The target was a leucine-rich repeat domain-containing protein from Prevotella, and the sequence used may represent only one domain of it.

Target sequence: MPQTVKQVSDYAFRDCNIEKFVFADRLTAIGQCAFYNSKVKEVVLPSTLKQLPSGLFQKCSSLTTVRLGKAIELLPEYVFDGCPVSDIYISAPVPPVCYSNTFATTISNFTSTCCVHVPRGRKAYYRANRQWAVFETIVDDI

Starting binder, a 66-residue helical minibinder: SAEAEMDAMIIRIVAESKSMGEFEAAEKRFNAKLDKMPLSPQEKKELREHLLKVKADFRDDLRAAQ

A model of the two together, with the target as the first chain:
């Protein structure tokens, strides 16, 4: 992604075929469902982004890896709906706020098959957060 | 909200406790506060059960850190 892009519109990468997408750190906003039904396999979110948009990766059936930056504070509804994500990397030292339906998905066993990677020493904080504690595997390897 | 306040308290217990004794003292204060909160019996049950899981993880983390 070009380093000069500051905003991404709703559905901007709908149906796209890019396999690895790295957002520029200057990006201040990402539209809802920006990757709806795309073939992306890995996405790296901006390190300064505080909130994900709703449904960001909805129907990304090839998506295995998502990397969230240290500033992330909020994950809204259906961010991972329809995604076979096996690894979520979260650089935030404090667990971001989730809605009751943030992890709602059509993928069977999502929270038992997806590994959440958090900063060293922060596993207990994520386990203490009821929304993140639904994930069977949390490791503090970042 | 009352539920969010209790969830935040669980995170603080983990952040501040340095021993099982400190955790258990904080757990006692948590349960006393929870009993008085304007939450349904089911919501209180879920919070108590979550704290018990967090306690088990805390015990394991202390043993691993030796």
């Amino acid at each position: 992604m070009p380093q000069t892009v500051k905003q991404v519109s709703d559905y901007a990468f709908r149906d796209c075929n890019i396999e690895k997408f790295v957002f520029a750190d200057r990006l201040t906003a990402i539209g809802q469902c920006a990757f709806y039904n795309s073939k992306v396999k890995e996405v790296v979110l901006p390190s300064t982004l505080k909130q994900l948009p709703s449904g960001l990766f909805q129907k990304c059936s090839s998506l295995t890896t998502v990397r969230l930056g240290k500033a992330i504070e909020l994950l809204p509804e259906y961010v991972f709906d329809g995604c076979p994500v096996s690894d979520i990397y979260i650089s935030a030292p404090v667990p971001p706020v989730c809605y009751s339906n943030t992890f709602a998905t059509t993928i069977s066993n999502f929270t038992s098959t997806c590994c959440v990677h958090v900063p060293r020493g922060r596993k207990a904080y994520y386990r203490a957060n009821r929304q993140w504690a639904v994930f069977e595997t949390i490791v503090d390897d970042i | 909200s009352a539920e969010a306040e209790m969830d935040a308290m669980i995170i603080r217990i983990v952040a501040e406790s340095k021993s099982m004794g400190e955790f258990e003292a904080a757990e006692k204060r948590f349960n006393a506060k929870l009993d008085k909160m304007p939450l349904s019996p089911q919501e209180k049950k879920e919070l108590r059960e979550h704290l018990l899981k967090v306690k088990a993880d805390f015990r394991d983390d202390l043993r691993a850190a030796q």

The site lay near the target's C-terminus, taking in a short helix, the loops on either side and a few residues beyond, between R120 and D140. All structures and outcomes described here were computed, and none was measured in an experiment. The starting design, which served as the first lead, could not be placed on the target with confidence.

## Round 1

When E3->W, D7->K and I11->W were introduced into the binder's first helix, the predicted complex was about as tight as before. The mutations traded two acids and a branched hydrocarbon for two indoles and a positive charge, but the binder still had no reliable position on the target. The starting design remained the current lead.

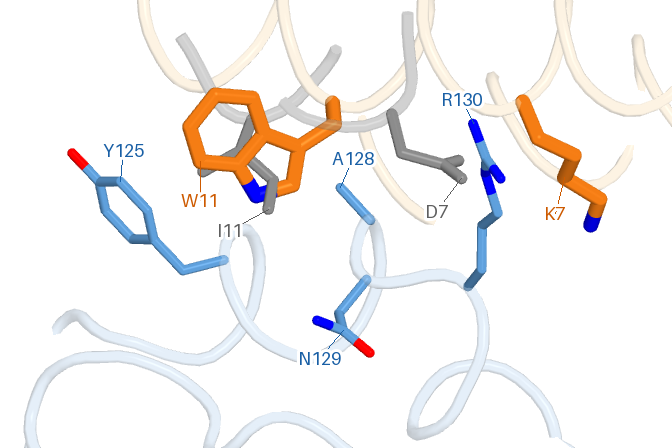
Binder mutations I11->W and D7->K near target Y125, A128, N129 and R130, with old side chains in gray, new ones in orange and target residues in blue. In every panel, a dashed line is a polar contact in that particular model; the text goes by what most predictions agree on, which may be fewer bonds.

## Round 2

D7->E in helix 1, with L47->R and D57->N in helix 3: a worse binder, by prediction. One acid grew longer, another was neutralized and a leucine gave way to a charge. With no trustworthy pose before or after, the loss could not be traced to any one of them.

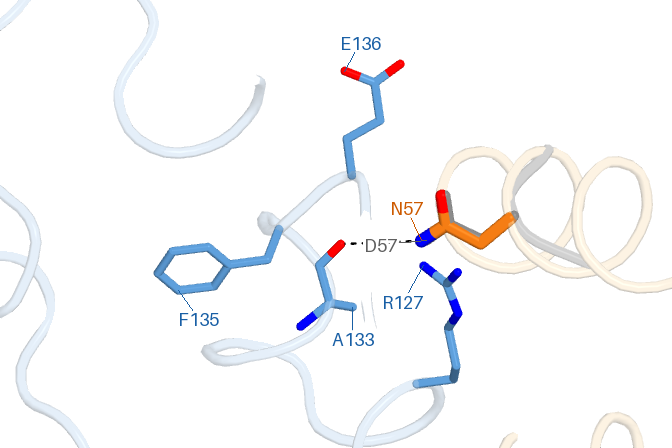
Binder D57->N with target R127, A133, F135 and E136, the two designs superposed.

## Round 3

Here G21->E, in helix 2, was examined. Predicted binding was essentially unaffected. Glutamate generally suits a helix better than glycine does, but this one made no consistent contact with the target, and it was not kept.

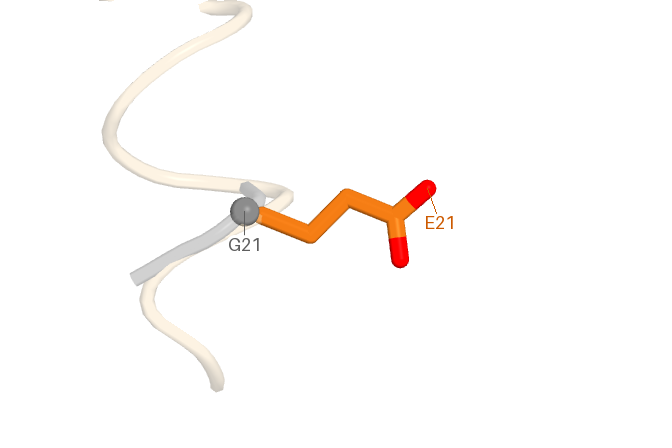
Binder G21->E, with no target residue close enough to be drawn.

## Round 4

When I10->V in helix 1 was combined with L47->K and H50->V in helix 3, the modelled complex was weaker. Two side chains shrank and a hydrophobic one became charged. The binder's placement stayed uncertain, so contacts offered no explanation.

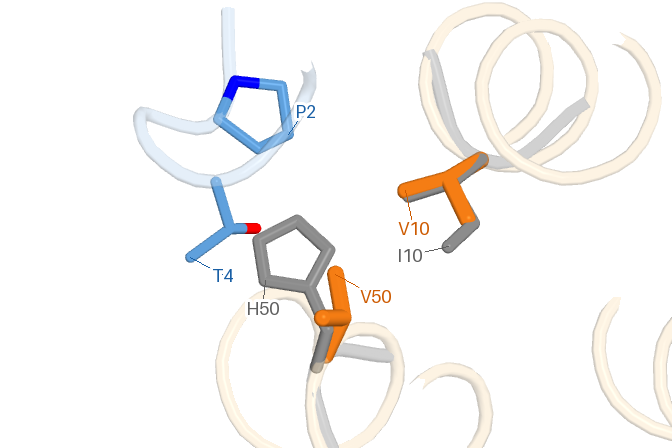
Binder H50->V and I10->V with target P2 and T4, the two designs superposed.

## Round 5

A15->L, in helix 1: a poorer predicted binder. Leucine offered more nonpolar surface than alanine and needed more room, but no dependable interface emerged to show how that mattered. The alanine stayed.

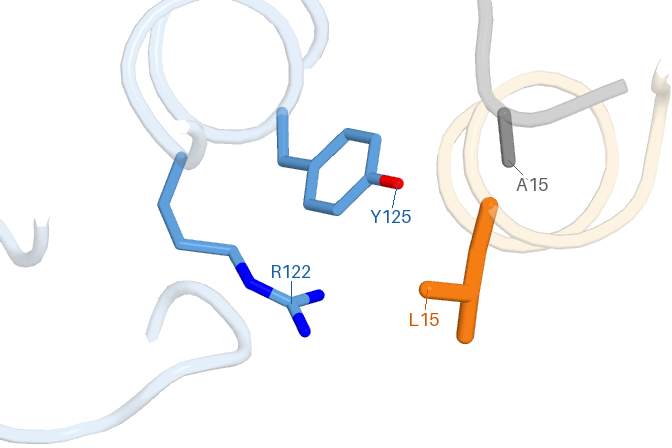
Binder A15->L near target R122 and Y125.

## Round 6

This round examined D7->W in helix 1 with E46->W and H50->Y in helix 3. Computed binding was diminished. Large aromatic rings can bury a good deal of surface when they meet a matching patch, but this set did not settle the binder anywhere.

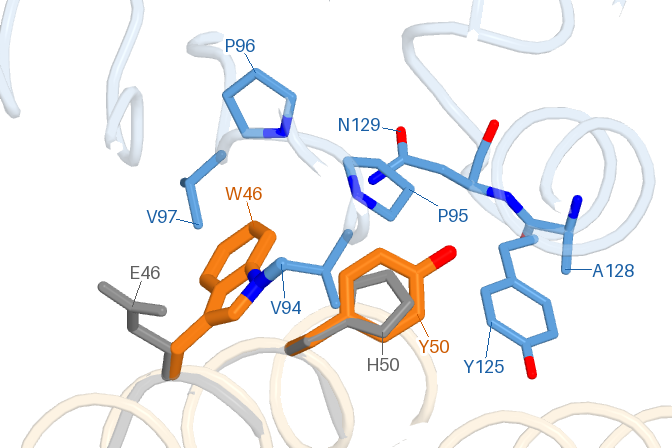
Binder H50->Y and E46->W with target V94 to V97, Y125, A128 and N129, the two designs superposed.

## Round 7

When D61->K was introduced near the end of helix 3, the predicted complex was weaker. The mutation reversed the charge and lengthened the side chain, and without a credible pose the two effects could not be told apart.

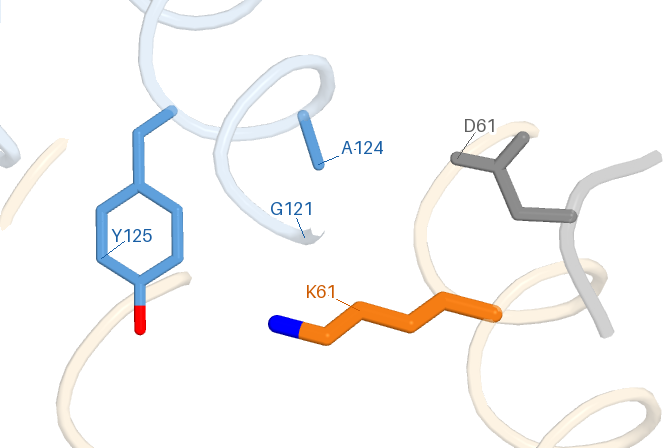
Binder D61->K near target G121, A124 and Y125.

## Round 8

I10->S and I11->Q in helix 1, with D61->Y in helix 3: a worse binder in the model. Neighboring isoleucines became polar and an acid became aromatic. Losing hydrophobic surface may have hurt, but the docking remained too uncertain to say.

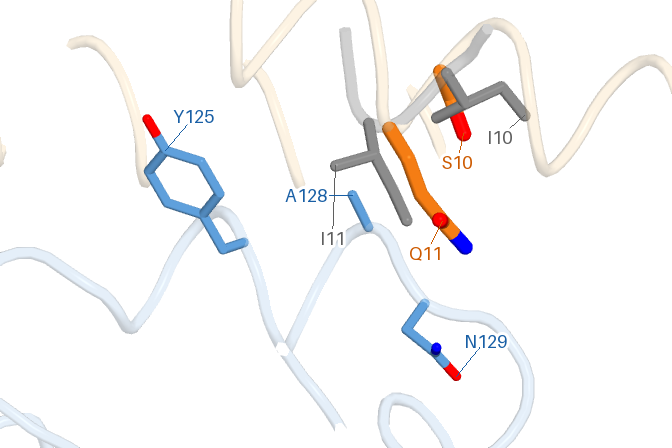
Binder I11->Q and I10->S near target Y125, A128 and N129.

## Round 9

Here H50->E, in helix 3, was examined alone. It reduced predicted binding. A flexible acid took the place of the imidazole ring and gained no partner that could be identified with confidence.

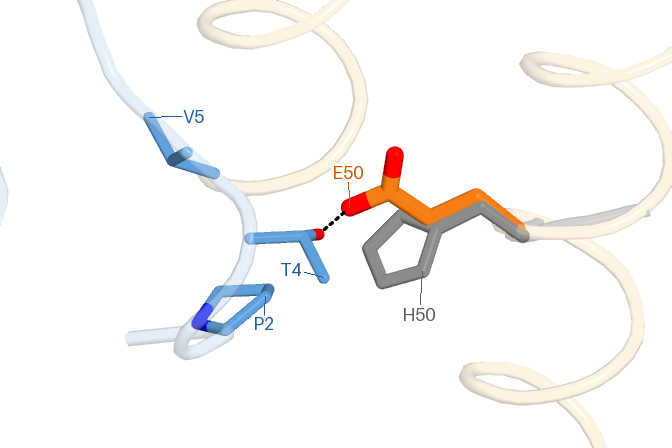
Binder H50->E with target P2, T4 and V5, the two designs superposed.

## Round 10

With H50->K at the same position, the computed complex was weaker. Again there was no firm pose to interpret. Since both an acid and a base had fared worse than histidine, the ring may have mattered more than the sign of the charge.

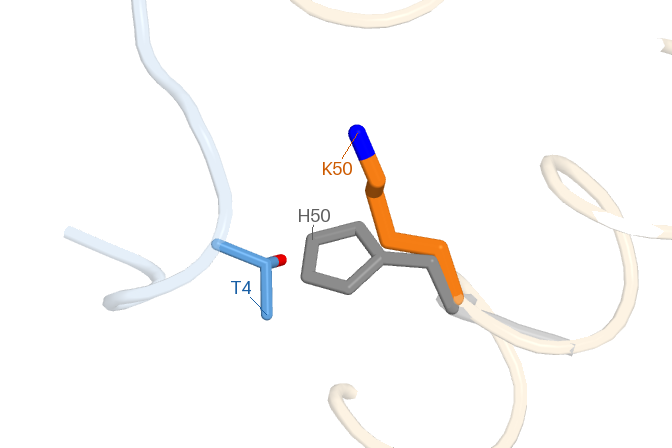
Binder H50->K with target T4, the two designs superposed.

## Round 11

D61->E, in helix 3: a worse predicted binder. The charge was preserved and only a methylene added, which hinted that length mattered here, though no reliable contacts were available to support the idea.

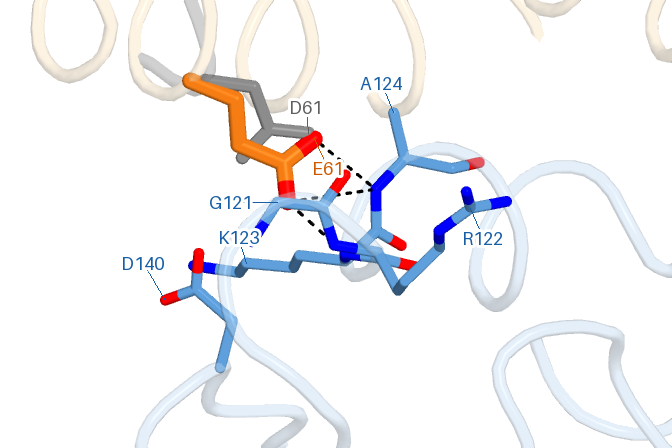
Binder D61->E with target G121, R122, K123, A124 and D140, the two designs superposed.

## Round 12

Next came E3->P and A15->L in helix 1, with D61->M in helix 3. Modelled binding was diminished, and the binder's position stayed unresolved. Proline is often tolerated in a helix's first turn, and A15->L had already done poorly alone, so there were no grounds for singling out the proline.

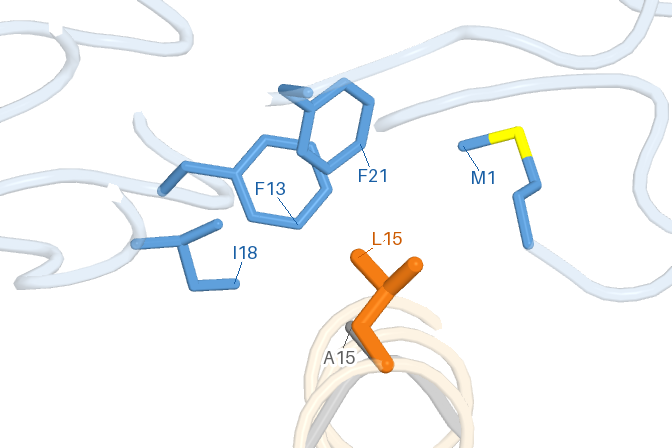
Binder A15->L with target M1, F13, I18 and F21, the two designs superposed.

## Round 13

When E3->N and I10->F in helix 1 were introduced with H50->V in helix 3, the predicted complex was weaker. The set removed a negative charge, added a ring on one helix and took one from the other. No convincing interface appeared to explain the result, and the starting design was still the current lead.

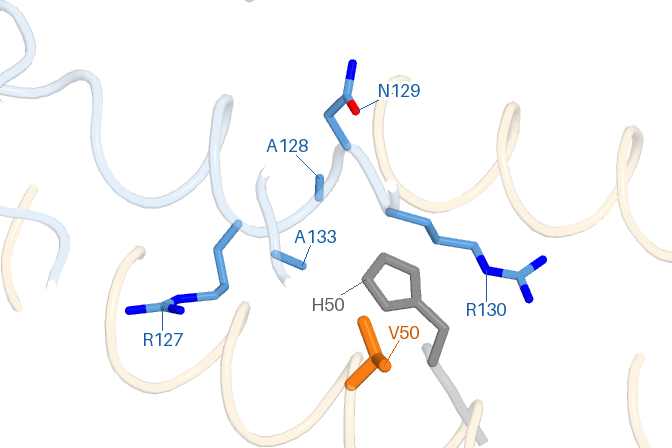
Binder H50->V near target R127, A128, N129, R130 and A133.

## Round 14

D57->H, in helix 3: a better binder, by prediction. The aspartate had no assignable contacts, whereas the histidine lay against target R127 and hydrogen-bonded to it. A neutral imidazole can both accept a hydrogen bond from arginine and rest against its flat guanidinium group, which may have helped fix the binder in place.

A wider interface could now be read. On helix 1, binder D7 formed a salt bridge with target R130, I11 touched A128 and N129, and A15 sat against Y125. On helix 3, binder H50 and V54 both met target A128. This design became the current lead.

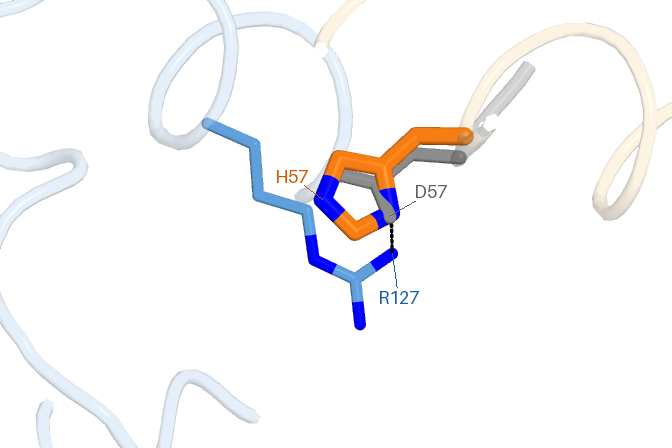
Binder D57->H beside target R127.

## Round 15

Here D7->L and A15->Q in helix 1 were examined with V54->I in helix 3. Predicted binding fell sharply, and the pose was no longer reliable. Leucine could not replace the salt bridge from D7 to target R130, while the other mutations added bulk where A15 had met target Y125 and V54 had met target A128. Any of these could have contributed, and none was kept.

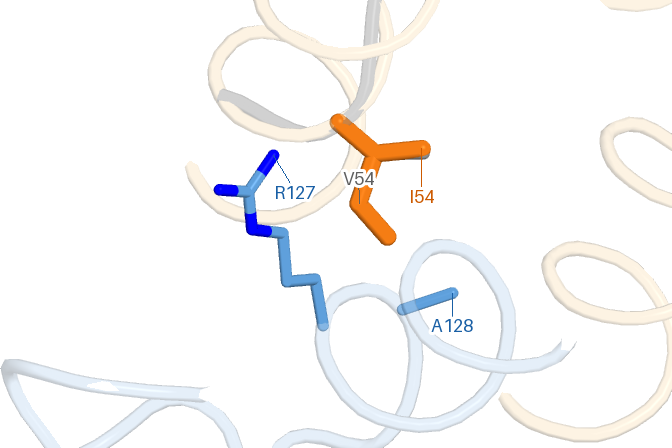
Binder V54->I with target R127 and A128, the two designs superposed.

## Round 16

When A15->V was introduced alone into helix 1, the modelled complex was much weaker. The alanine had rested against target Y125, and with valine the binder lost its defined placement altogether. A beta-branched side chain may have crowded the tyrosine, and it is also less comfortable in a helix. Leucine and glutamine had appeared only in poorer designs too, which suggested a preference for something small.

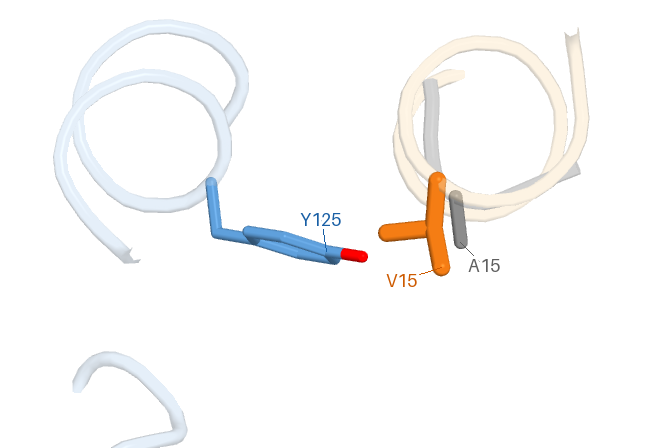
Binder A15->V with target Y125, the two designs superposed.

## Round 17

E46->K, in helix 3: no real change in predicted binding. Both side chains only grazed target R130, which probably explains why reversing the charge mattered so little. Elsewhere binder D61 picked up a salt bridge to target R127, without a net benefit. The current lead kept E46.

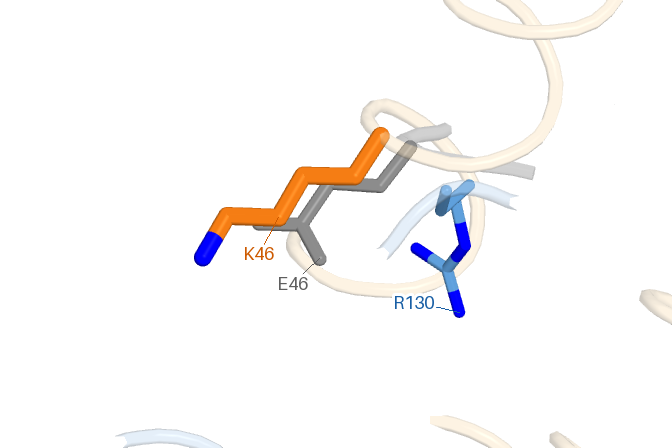
Binder E46->K near target R130.

## Round 18

This round examined I11->E in helix 1 with H50->W and H57->D in helix 3, the last restoring the original aspartate. Predicted binding was greatly enhanced, and all three were carried into the new lead.

Binder H50 had touched target A128 and R130 and hydrogen-bonded to the backbone of A128. The tryptophan kept that packing, extended it to A133 and bonded to the backbone of R127 instead, as suits a broad ring with an NH donor. At binder position 57, histidine's hydrogen bond to target R127 gave way to salt bridges with both K123 and R127, along with packing against them and A124. Binder E11 still touched target A128 but, unlike isoleucine, not N129.

The rest of the interface shifted as well. Binder I10 and V14 came onto target A128 and D7 packed against R130, while binder A15 left target Y125 and L47 left R130. No single mutation could be credited. D57 had been present in the poorly placed starting design, so its salt bridges presumably depended on the setting provided by W50, E11 or both.

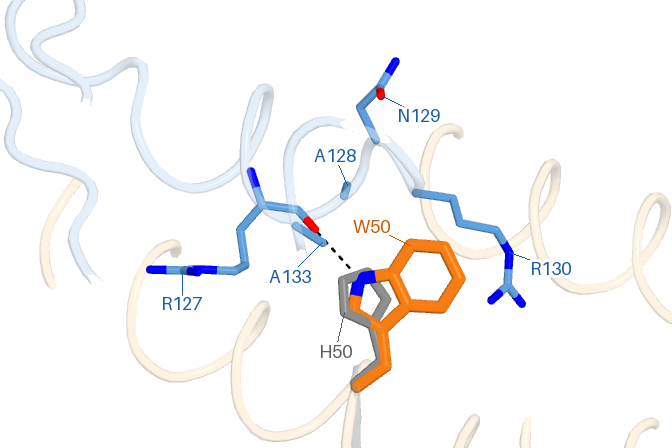
Binder H50->W with target R127, A128, N129, R130 and A133, the two designs superposed.

## Round 19

When D7->E in helix 1 was introduced with V54->M and D61->E in helix 3, the predicted complex was far weaker and its geometry became uncertain. Each mutation lengthened a side chain already in contact. Binder D7 had been paired with target R130, and V54 had lain against R127 and A128. Binder D61 had nestled against target G121, R122 and K123, hydrogen-bonding to the backbone of K123 and A124 at the start of their helix.

Aspartate is well suited to capping a helix in that way, and glutamate may have overreached. That would fit the poorer results for every replacement of D61, although this round did not isolate it. The mutations were dropped.

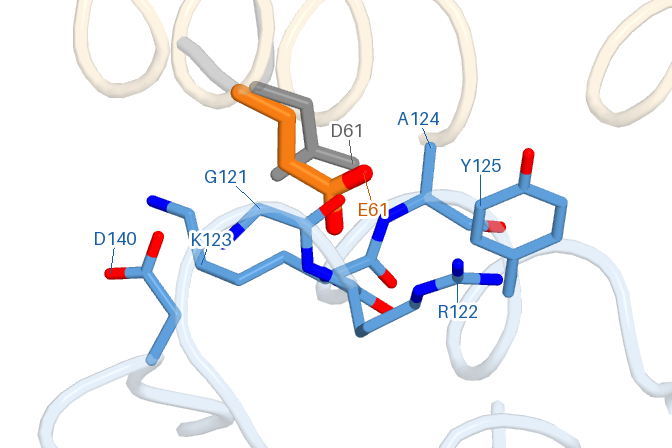
Binder D61->E with target G121 to Y125 and D140, the two designs superposed.

## What the target wants

The best design overall came from round 18. It differed from the start only by I11->E and H50->W, yet had a confidently modelled interface and far better predicted binding.

Final sequence: SAEAEMDAMIERIVAESKSMGEFEAAEKRFNAKLDKMPLSPQEKKELREWLLKVKADFRDDLRAAQ

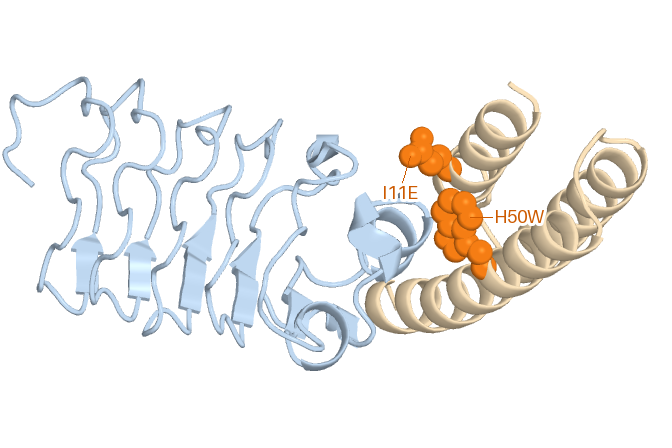
The final complex, with the target in pale blue, the binder in pale orange and the side chains that differ from the start as orange spheres.

The predictions favored a nonpolar center ringed by acids, presented by binder helices 1 and 3. Target A124, Y125 and A128 formed the center, covered between them by binder I10, E11, V14, V54 and F58. Beside it, binder position 50 was best served by a large ring able to donate a hydrogen bond, with tryptophan reaching both target A133 and the backbone of R127. Its benefit was seen only together with E11 and D57.

Around that patch, the target's basic residues were matched by carboxylates: binder E3 and D7 with R130, D57 with K123 and R127, and D60 with K123. Binder K53 also lay along target R127, and A64 made a backbone hydrogen bond to R120. At binder position 61 the models favored a short aspartate against the start of the target helix, despite the like charge of target D140 nearby. Several of these contacts, including those of V14, F58 and D60, were never probed by mutation.

The predictions argued against enlarging binder A15, putting glutamate or lysine at position 50, and replacing D61. They also disfavored changing D7 or enlarging V54, though only in combination with other mutations. The substitutions at binder positions 21 and 46, away from the interface or at its edge, made little predicted difference.